# Designing a nanobody against a DUF2383 protein

The target is a DUF2383 domain-containing protein from the bacterial family Halomonadaceae, and the sequence here may be a single domain of it. The site is a largely helical surface with an adjoining loop, where hydrophobic side chains lie among charged and polar ones.

Target: MPTTTPSLARLVLVLDKLLSLADTHERDELARYRQLAFSFLTYDTAVSRLMASLGIQCEMRLETLEWVTKEFGLPPRASRPSSHTHQANRQRTARLVNQHFFINDPRMACDELNHAIDKAAFSLHFYDNLMEASAMPALTPVLSAIIKQKRTEHAVLVDYLDNFAERQREASSA

Starting nanobody: DVQLVESGGGLVQPGGSLRLSCAASESISSIILMAWYRQGPGEQRELVAVIVGEDDKDYADSVKGRFTISRDNAKNMVYLLMSNLRPEDTAVYYCNRGLNGPWGQGTQVTVSS

Predicted starting complex, target first:
Amino acid sequence: MPTTTPSLARLVLVLDKLLSLADTHERDELARYRQLAFSFLTYDTAVSRLMASLGIQCEMRLETLEWVTKEFGLPPRASRPSSHTHQANRQRTARLVNQHFFINDPRMACDELNHAIDKAAFSLHFYDNLMEASAMPALTPVLSAIIKQKRTEHAVLVDYLDNFAERQREASSA
Amino acid sequence: DVQLVESGGGLVQPGGSLRLSCAASESISSIILMAWYRQGPGEQRELVAVIVGEDDKDYADSVKGRFTISRDNAKNMVYLLMSNLRPEDTAVYYCNRGLNGPWGQGTQVTVSS
């Protein structure tokens, strides 16, 4: 009989909670990037395509989280009550799109890009903390890869804002 | 390099209450897991309580219903409110931001008549 000390089983349950936070985080980020891709569609197609590609990265990370969940013998995340939260997030995103269809103002565009940069920095910090919290060698390669992706995504967004701001100055000089 | 310092331990009678405190050297608002562990005489360290994110809490079966973990991000503090204490709760209590070390000195809780 196993000992009555539940350390390993309880640690796996705590890991499941951490993975649930990561899943929710990526679904929220996916919703934001999809909204931005739509909002920039008629204003700046290069930014729109960037946002769509960042959304695809979120989808790939969600698949990675499902793989990790399976490797620990945990139920698939899509089959859980928390999938109800993901449906609510999709409905919220559709509602937001109906309120603000398109970017039509350079100030609005700059504000949305700055907000995206802040969210990307938060996402990087979130996964740094997740790495620290889990402290599991089995997760280190996966979390390290995600952190590298997040660092790159933040840098790409910063580059796009810098280029956008430069085009703004050139456009307003007469 | 967040440093965590445990306090609030002491000697109490069975049925008594204590509140343990974990003071962080840096902001804890972005820390996604905070936990309390304990190690009794001659025993291995065990997970007692955990808070994941803002309010997702879990407890060891032996303390469920008697202990409450909470966090105060504004004060950079994590608490363990212990009620209806029993002699078997006697241990050194540690707080940690992860599922494994490093460990501080802890705070001693002794439950004795």

All structures and outcomes here are computed, and nothing has been measured. Residues are numbered sequentially along each chain, without an antibody numbering scheme.

At the start, the nanobody's CDR1 loop lies against target Leu18, Phe126 and their neighbors. CDR2 meets target Arg10, Val14, Lys17 and Leu21, while CDR3 reaches target Leu11, Val14, Asn129, Glu132 and Ala133. Each round mutates the running best and is compared with it.

## Contacts across the CDR loops

Q: In CDR1, binder Ile32 rests against target Leu18, Phe126, Asn129, Leu130 and Ala133. What does Ile32→Gln do?

A: It brings a predicted gain and is carried forward. Gln32 keeps Phe126, Asn129 and Leu130, trades Leu18 and Ala133 for Leu21, and hydrogen-bonds to the backbone of Phe126 and Leu130. Binder Ser30 also gains a hydrogen bond to target Asn129. Glutamine probably suits this spot because its stem can lie against hydrophobic neighbors while its amide reaches the backbone.

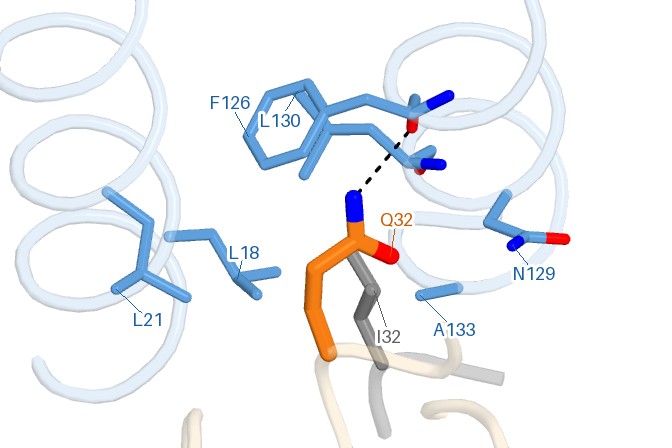
Ile32→Gln beside target Leu18, Leu21, Phe126, Asn129, Leu130 and Ala133, with the old side chain gray, the new one orange and the target blue. Here and below, any dashes link polar atoms that lie close in one sampled model; the discussion ignores those that don't recur across predictions.

Q: Binder Val52, in CDR2, touches target Lys17, Leu18 and Leu21. How does Val52→Glu fare?

A: The variant ranks far worse, and the model cannot place it reliably. Pairing with Lys17 might look attractive, but a charge beside the leucines is probably costly.

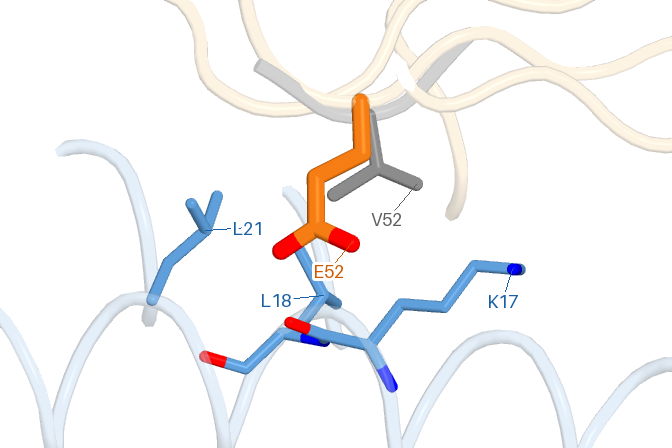
Val52→Glu overlaid on the earlier pose, with target Lys17, Leu18 and Leu21.

Q: In CDR3, binder Leu99 contacts target Leu11, Val14 and Ser134, and its backbone hydrogen-bonds to that of Ala133. What follows from Leu99→Asp?

A: A predicted loss. Asp99 keeps those contacts and adds a hydrogen bond to the backbone of target Ala135, but the nanobody shifts. Binder Asp58 gains a salt bridge to target Lys17, while binder Ser30 and Gln32 lose contacts around target Asn129 and Leu130. The new bonds apparently do not repay that disruption and a charge beside Leu11 and Val14.

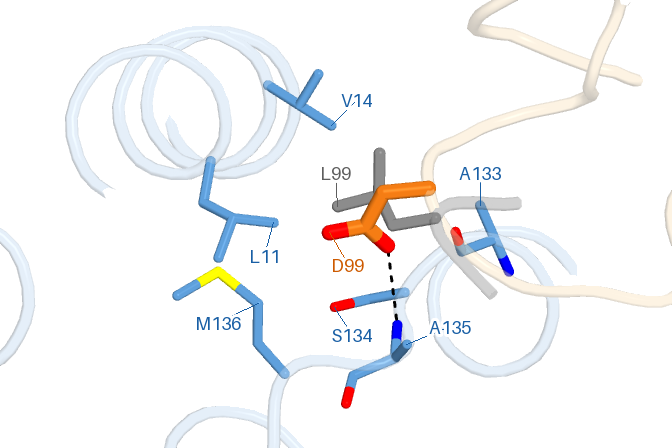
Leu99→Asp with target Leu11, Val14, Ala133, Ser134, Ala135 and Met136.

Q: Next door, binder Asn100 only grazes target Ala135. Does Asn100→Ser matter?

A: The mutation is computed to be favorable and joins the running best. Ser100 grazes Ala135 just as lightly, so the contacts do not explain the result.

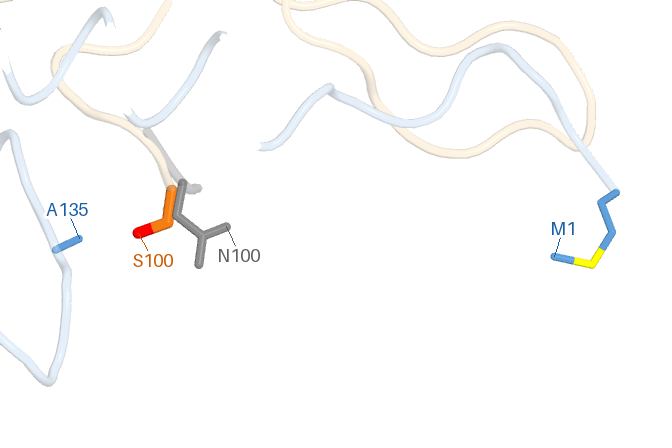
Asn100→Ser with target Met1 and Ala135.

Q: Binder Val52 sits against target Lys17 and Leu21, and binder Asp56 forms a salt bridge with that lysine. What happens with Val52→Tyr and Asp56→Gly together?

A: The pair brings a large predicted loss, with no dependable binding pose. Tyrosine may crowd the site, and glycine cannot form the salt bridge, but this round cannot separate their effects.

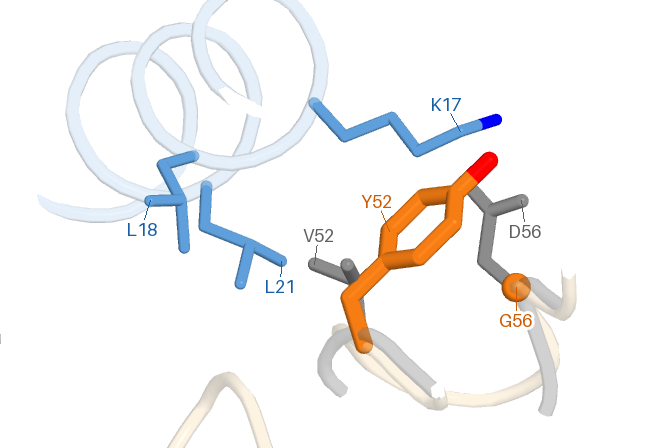
Val52→Tyr and Asp56→Gly overlaid on the earlier pose, with target Lys17, Leu18 and Leu21.

Q: Back in CDR1, binder Leu33 leans on target Leu18. How does Leu33→Met compare?

A: It ranks better and is kept. Met33 holds on to Leu18 and also reaches target Val14 and Ala133. Its longer, flexible side chain probably fits this hydrophobic surface more fully, even though binder Asp1 now comes close to the like-charged target Glu132.

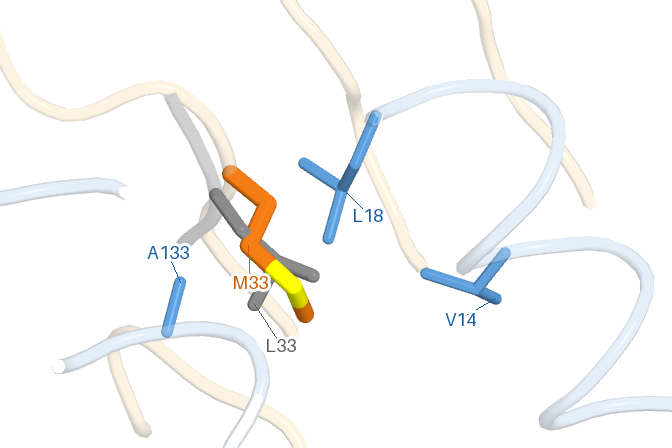
Leu33→Met with target Val14, Leu18 and Ala133.

Q: Binder Asp56 lies along target Lys17 and pairs with its charge. What does Asp56→Ser do by itself?

A: It is computed to be strongly unfavorable, and no trustworthy pose emerges. Serine is polar but neutral, which suggests that the negative charge matters here. Losing that charge could also have contributed when glycine took this position.

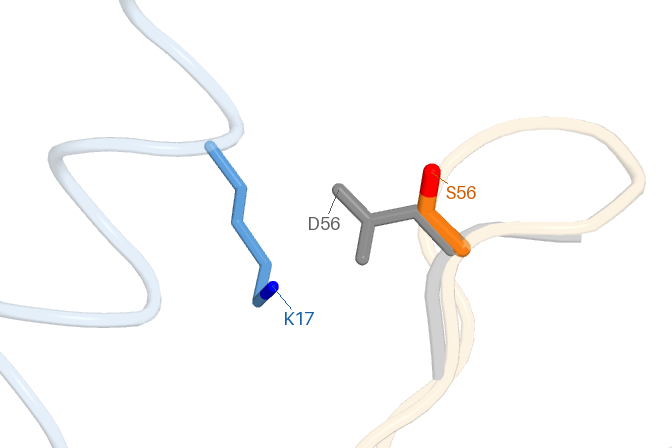
Asp56→Ser overlaid on the earlier pose, with target Lys17.

## Around the rim of the site

Q: Binder Ile31, in CDR1, just brushes target Asn129. What comes of Ile31→Val?

A: The design ranks far worse. The nanobody adopts a different pose, in which Val31 has no lasting contact with the target. So light an original contact does not explain so large an effect, though isoleucine may help shape the loop.

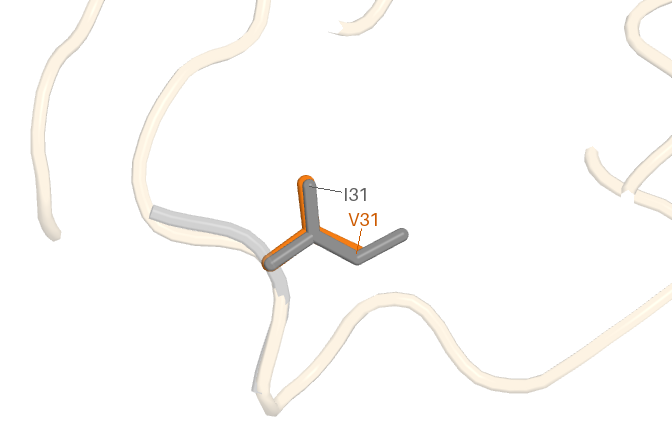
Ile31→Val, with the earlier binder overlaid on the variant's pose and no target residue near enough to draw.

Q: In CDR2, binder Asp58 forms a salt bridge with target Arg10, and the backbone of binder Tyr59 hydrogen-bonds to the same arginine. What about Asp58→Glu with Tyr59→His?

A: The result is a large predicted loss, and the nanobody's placement becomes uncertain. Glutamate keeps the charge but reaches farther, while histidine could alter how the backbone is held. The geometry around Arg10 may be exacting, although neither mutation can be blamed alone.

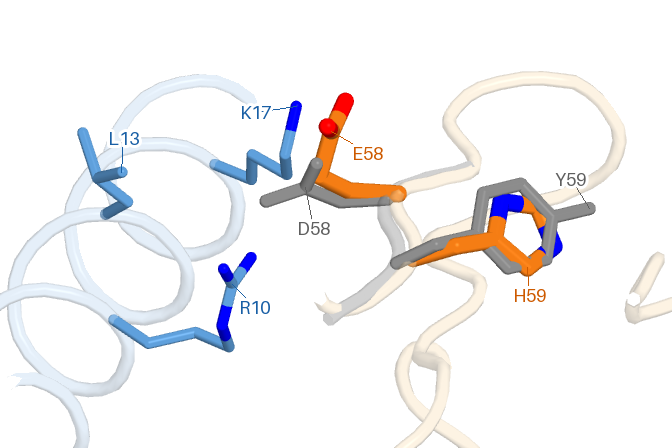
Asp58→Glu and Tyr59→His overlaid on the earlier pose, with target Arg10, Leu13 and Lys17.

## CDR3 and its partners

Q: Binder Ser100 makes only glancing contact with target Ala135. How does Ser100→Asp turn out?

A: It ranks worse. The nanobody is modelled in another pose, where Asp100 forms a salt bridge with target Lys70, outside the original site. With serine ahead of both asparagine and aspartate, this position may prefer a small, neutral side chain.

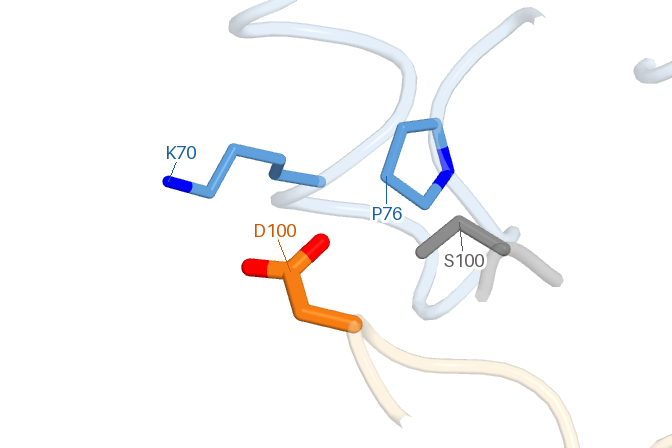
Ser100→Asp with target Lys70 and Pro76, the earlier binder overlaid on the variant's pose.

Q: Binder Arg97 hydrogen-bonds to target Asn129 and lies against Glu132. What is the effect of Arg97→Tyr?

A: This mutation is computed to be highly unfavorable, leaving no reliable pose. A rigid, neutral ring probably cannot replace arginine's flexible reach to Asn129 or its positive charge near Glu132.

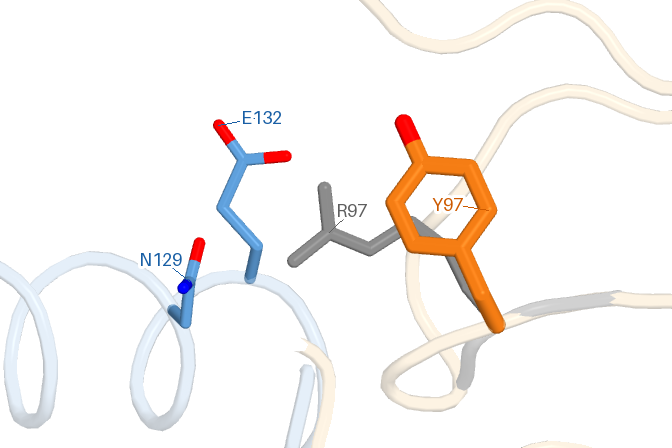
Arg97→Tyr overlaid on the earlier pose, with target Asn129 and Glu132.

Q: Binder Leu99 still touches target Leu11, Val14 and Ser134, with its backbone bonded to Ala133. Where does Leu99→Tyr lead?

A: To a predicted loss. The nanobody docks differently, with Tyr99 touching and hydrogen-bonding to target Lys70 and Gly73. Taken with the aspartate result, this suggests that the original niche suits a medium-sized aliphatic side chain better than a charge or a bulky ring.

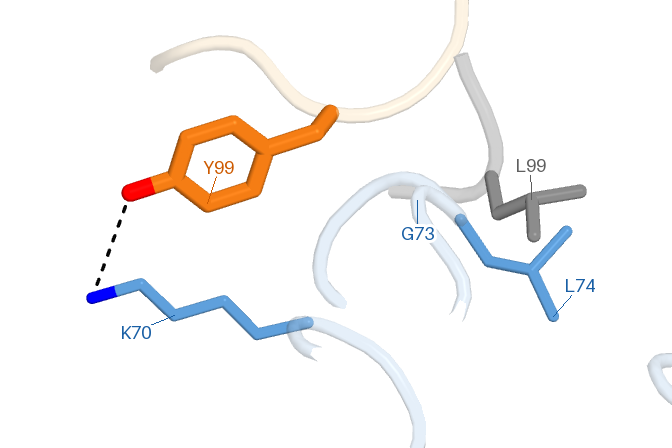
Leu99→Tyr with target Lys70, Gly73 and Leu74, the earlier binder overlaid on the variant's pose.

## Near target Leu21

Q: Binder Val52 nestles against target Lys17 and Leu21. What does Val52→Ala change?

A: The variant ranks far worse and takes a different pose, with Ala52 against target Leu8. Alanine is probably too small to fill valine's place. Along with the glutamate and the paired tyrosine results, this points to a need for compact hydrophobic bulk.

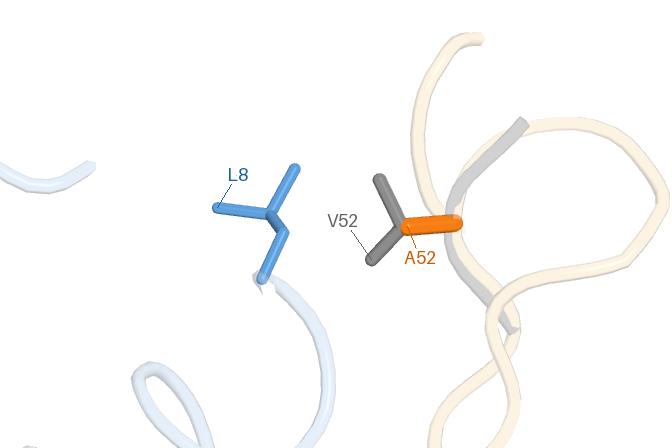
Val52→Ala with target Leu8, the earlier binder overlaid on the variant's pose.

Q: Binder Gln32 contacts target Leu21, Phe126, Asn129 and Leu130, and hydrogen-bonds to the Phe126 backbone. How does Gln32→Glu perform?

A: It brings a large predicted loss. The pose changes, and Glu32 finds no consistent partner. Glutamate has nearly the same shape as glutamine, but its side chain cannot donate a hydrogen bond to a backbone carbonyl. Its charge also seems ill-suited to a spot that accepts both isoleucine and glutamine.

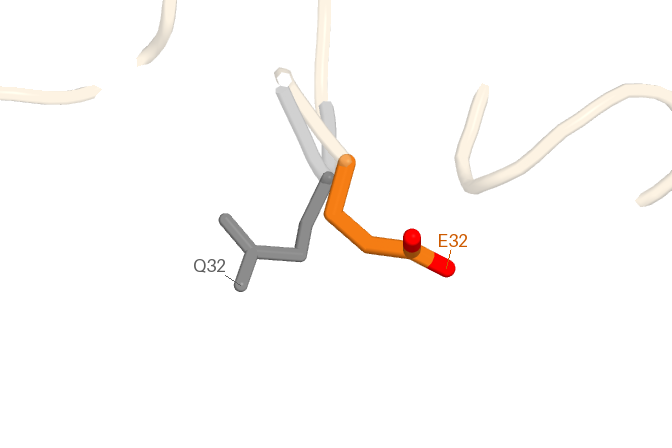
Gln32→Glu, with the earlier binder overlaid on the variant's pose and no target residue near enough to draw.

Q: Binder Gly53, in CDR2, skims target Leu21. What happens with Gly53→Asp?

A: The design ranks far worse. Asp53 makes no stable contact, and the nanobody shifts. Binder Asp58 picks up target Leu13, but binder Ser30 loses a hydrogen bond to target Asn129, and binder Met33 and Val50 let go of target Ala133 and Val14, respectively. A charge may be unwelcome beside Leu21, or the loop may need glycine's flexibility.

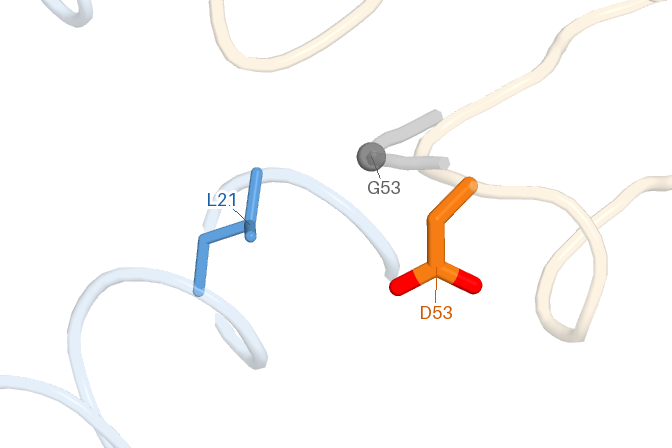
Gly53→Asp with target Leu21.

## Behind the contact surface

Q: Neither binder Met34 in CDR1 nor binder Lys57 in CDR2 touches the target consistently. What do Met34→Leu and Lys57→Ile do together?

A: The pair is computed to be favorable and is kept. Neither new residue makes steady contact, but others rearrange. Binder Leu47 gains target Leu11, binder Leu99 trades Leu11 for target Leu15, and binder Ser100 hydrogen-bonds to the backbone of target Ala135. Binder Met33 loses target Ala133. The benefit is presumably indirect and cannot be assigned to either mutation alone.

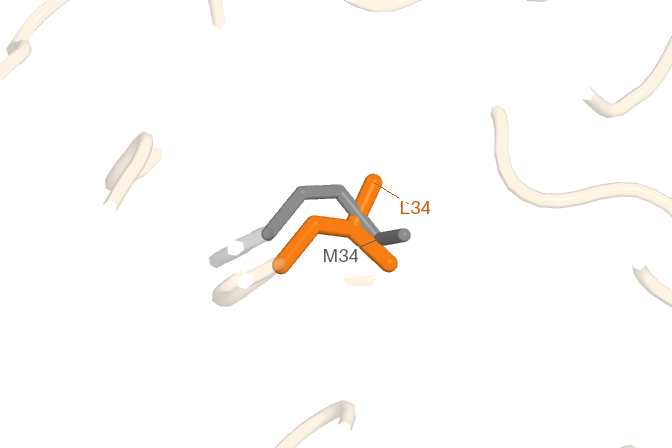
Met34→Leu, with no target residue near enough to draw.

## What this target wants

The overall best design carries Ile32→Gln, Leu33→Met, Met34→Leu, Lys57→Ile and Asn100→Ser. It ranks far better than the start, and its interface is predicted with confidence.

Final nanobody: DVQLVESGGGLVQPGGSLRLSCAASESISSIQMLAWYRQGPGEQRELVAVIVGEDDIDYADSVKGRFTISRDNAKNMVYLLMSNLRPEDTAVYYCNRGLSGPWGQGTQVTVSS

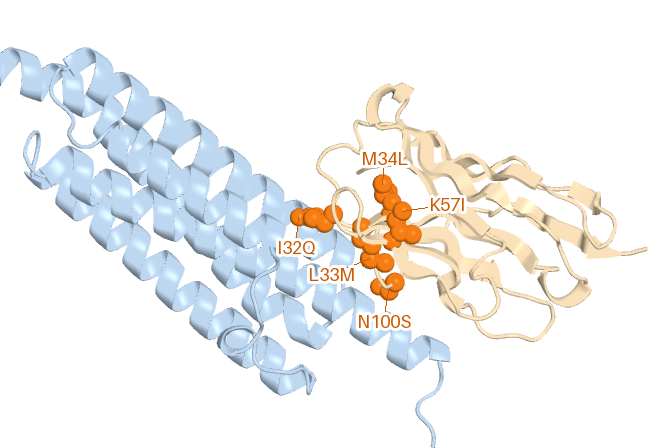
The final complex, with the target pale blue, the binder pale orange and the side chains that differ from the start as orange spheres.

The predictions favor fitted, nonaromatic hydrophobic side chains over target Val14, Leu15, Leu18 and Leu21: methionine at binder position 33, valine at 52 and leucine at 99. At position 32, they favor a neutral amide that can reach the backbone of target Phe126 and Leu130.

Around that core, they favor keeping binder Asp56 at target Lys17, the binder Asp58 and Tyr59 pair at target Arg10, and binder Arg97 at target Asn129 and Glu132. Away from the main contacts, the preferred binder residues are Ile31, Gly53, Ser100 and the combination of Leu34 with Ile57.

The changes to avoid, according to these predictions, are a negative charge at binder positions 32, 52, 53, 99 or 100, tyrosine at 97 or 99, a smaller side chain at 31 or 52, and loss of the charge at 56.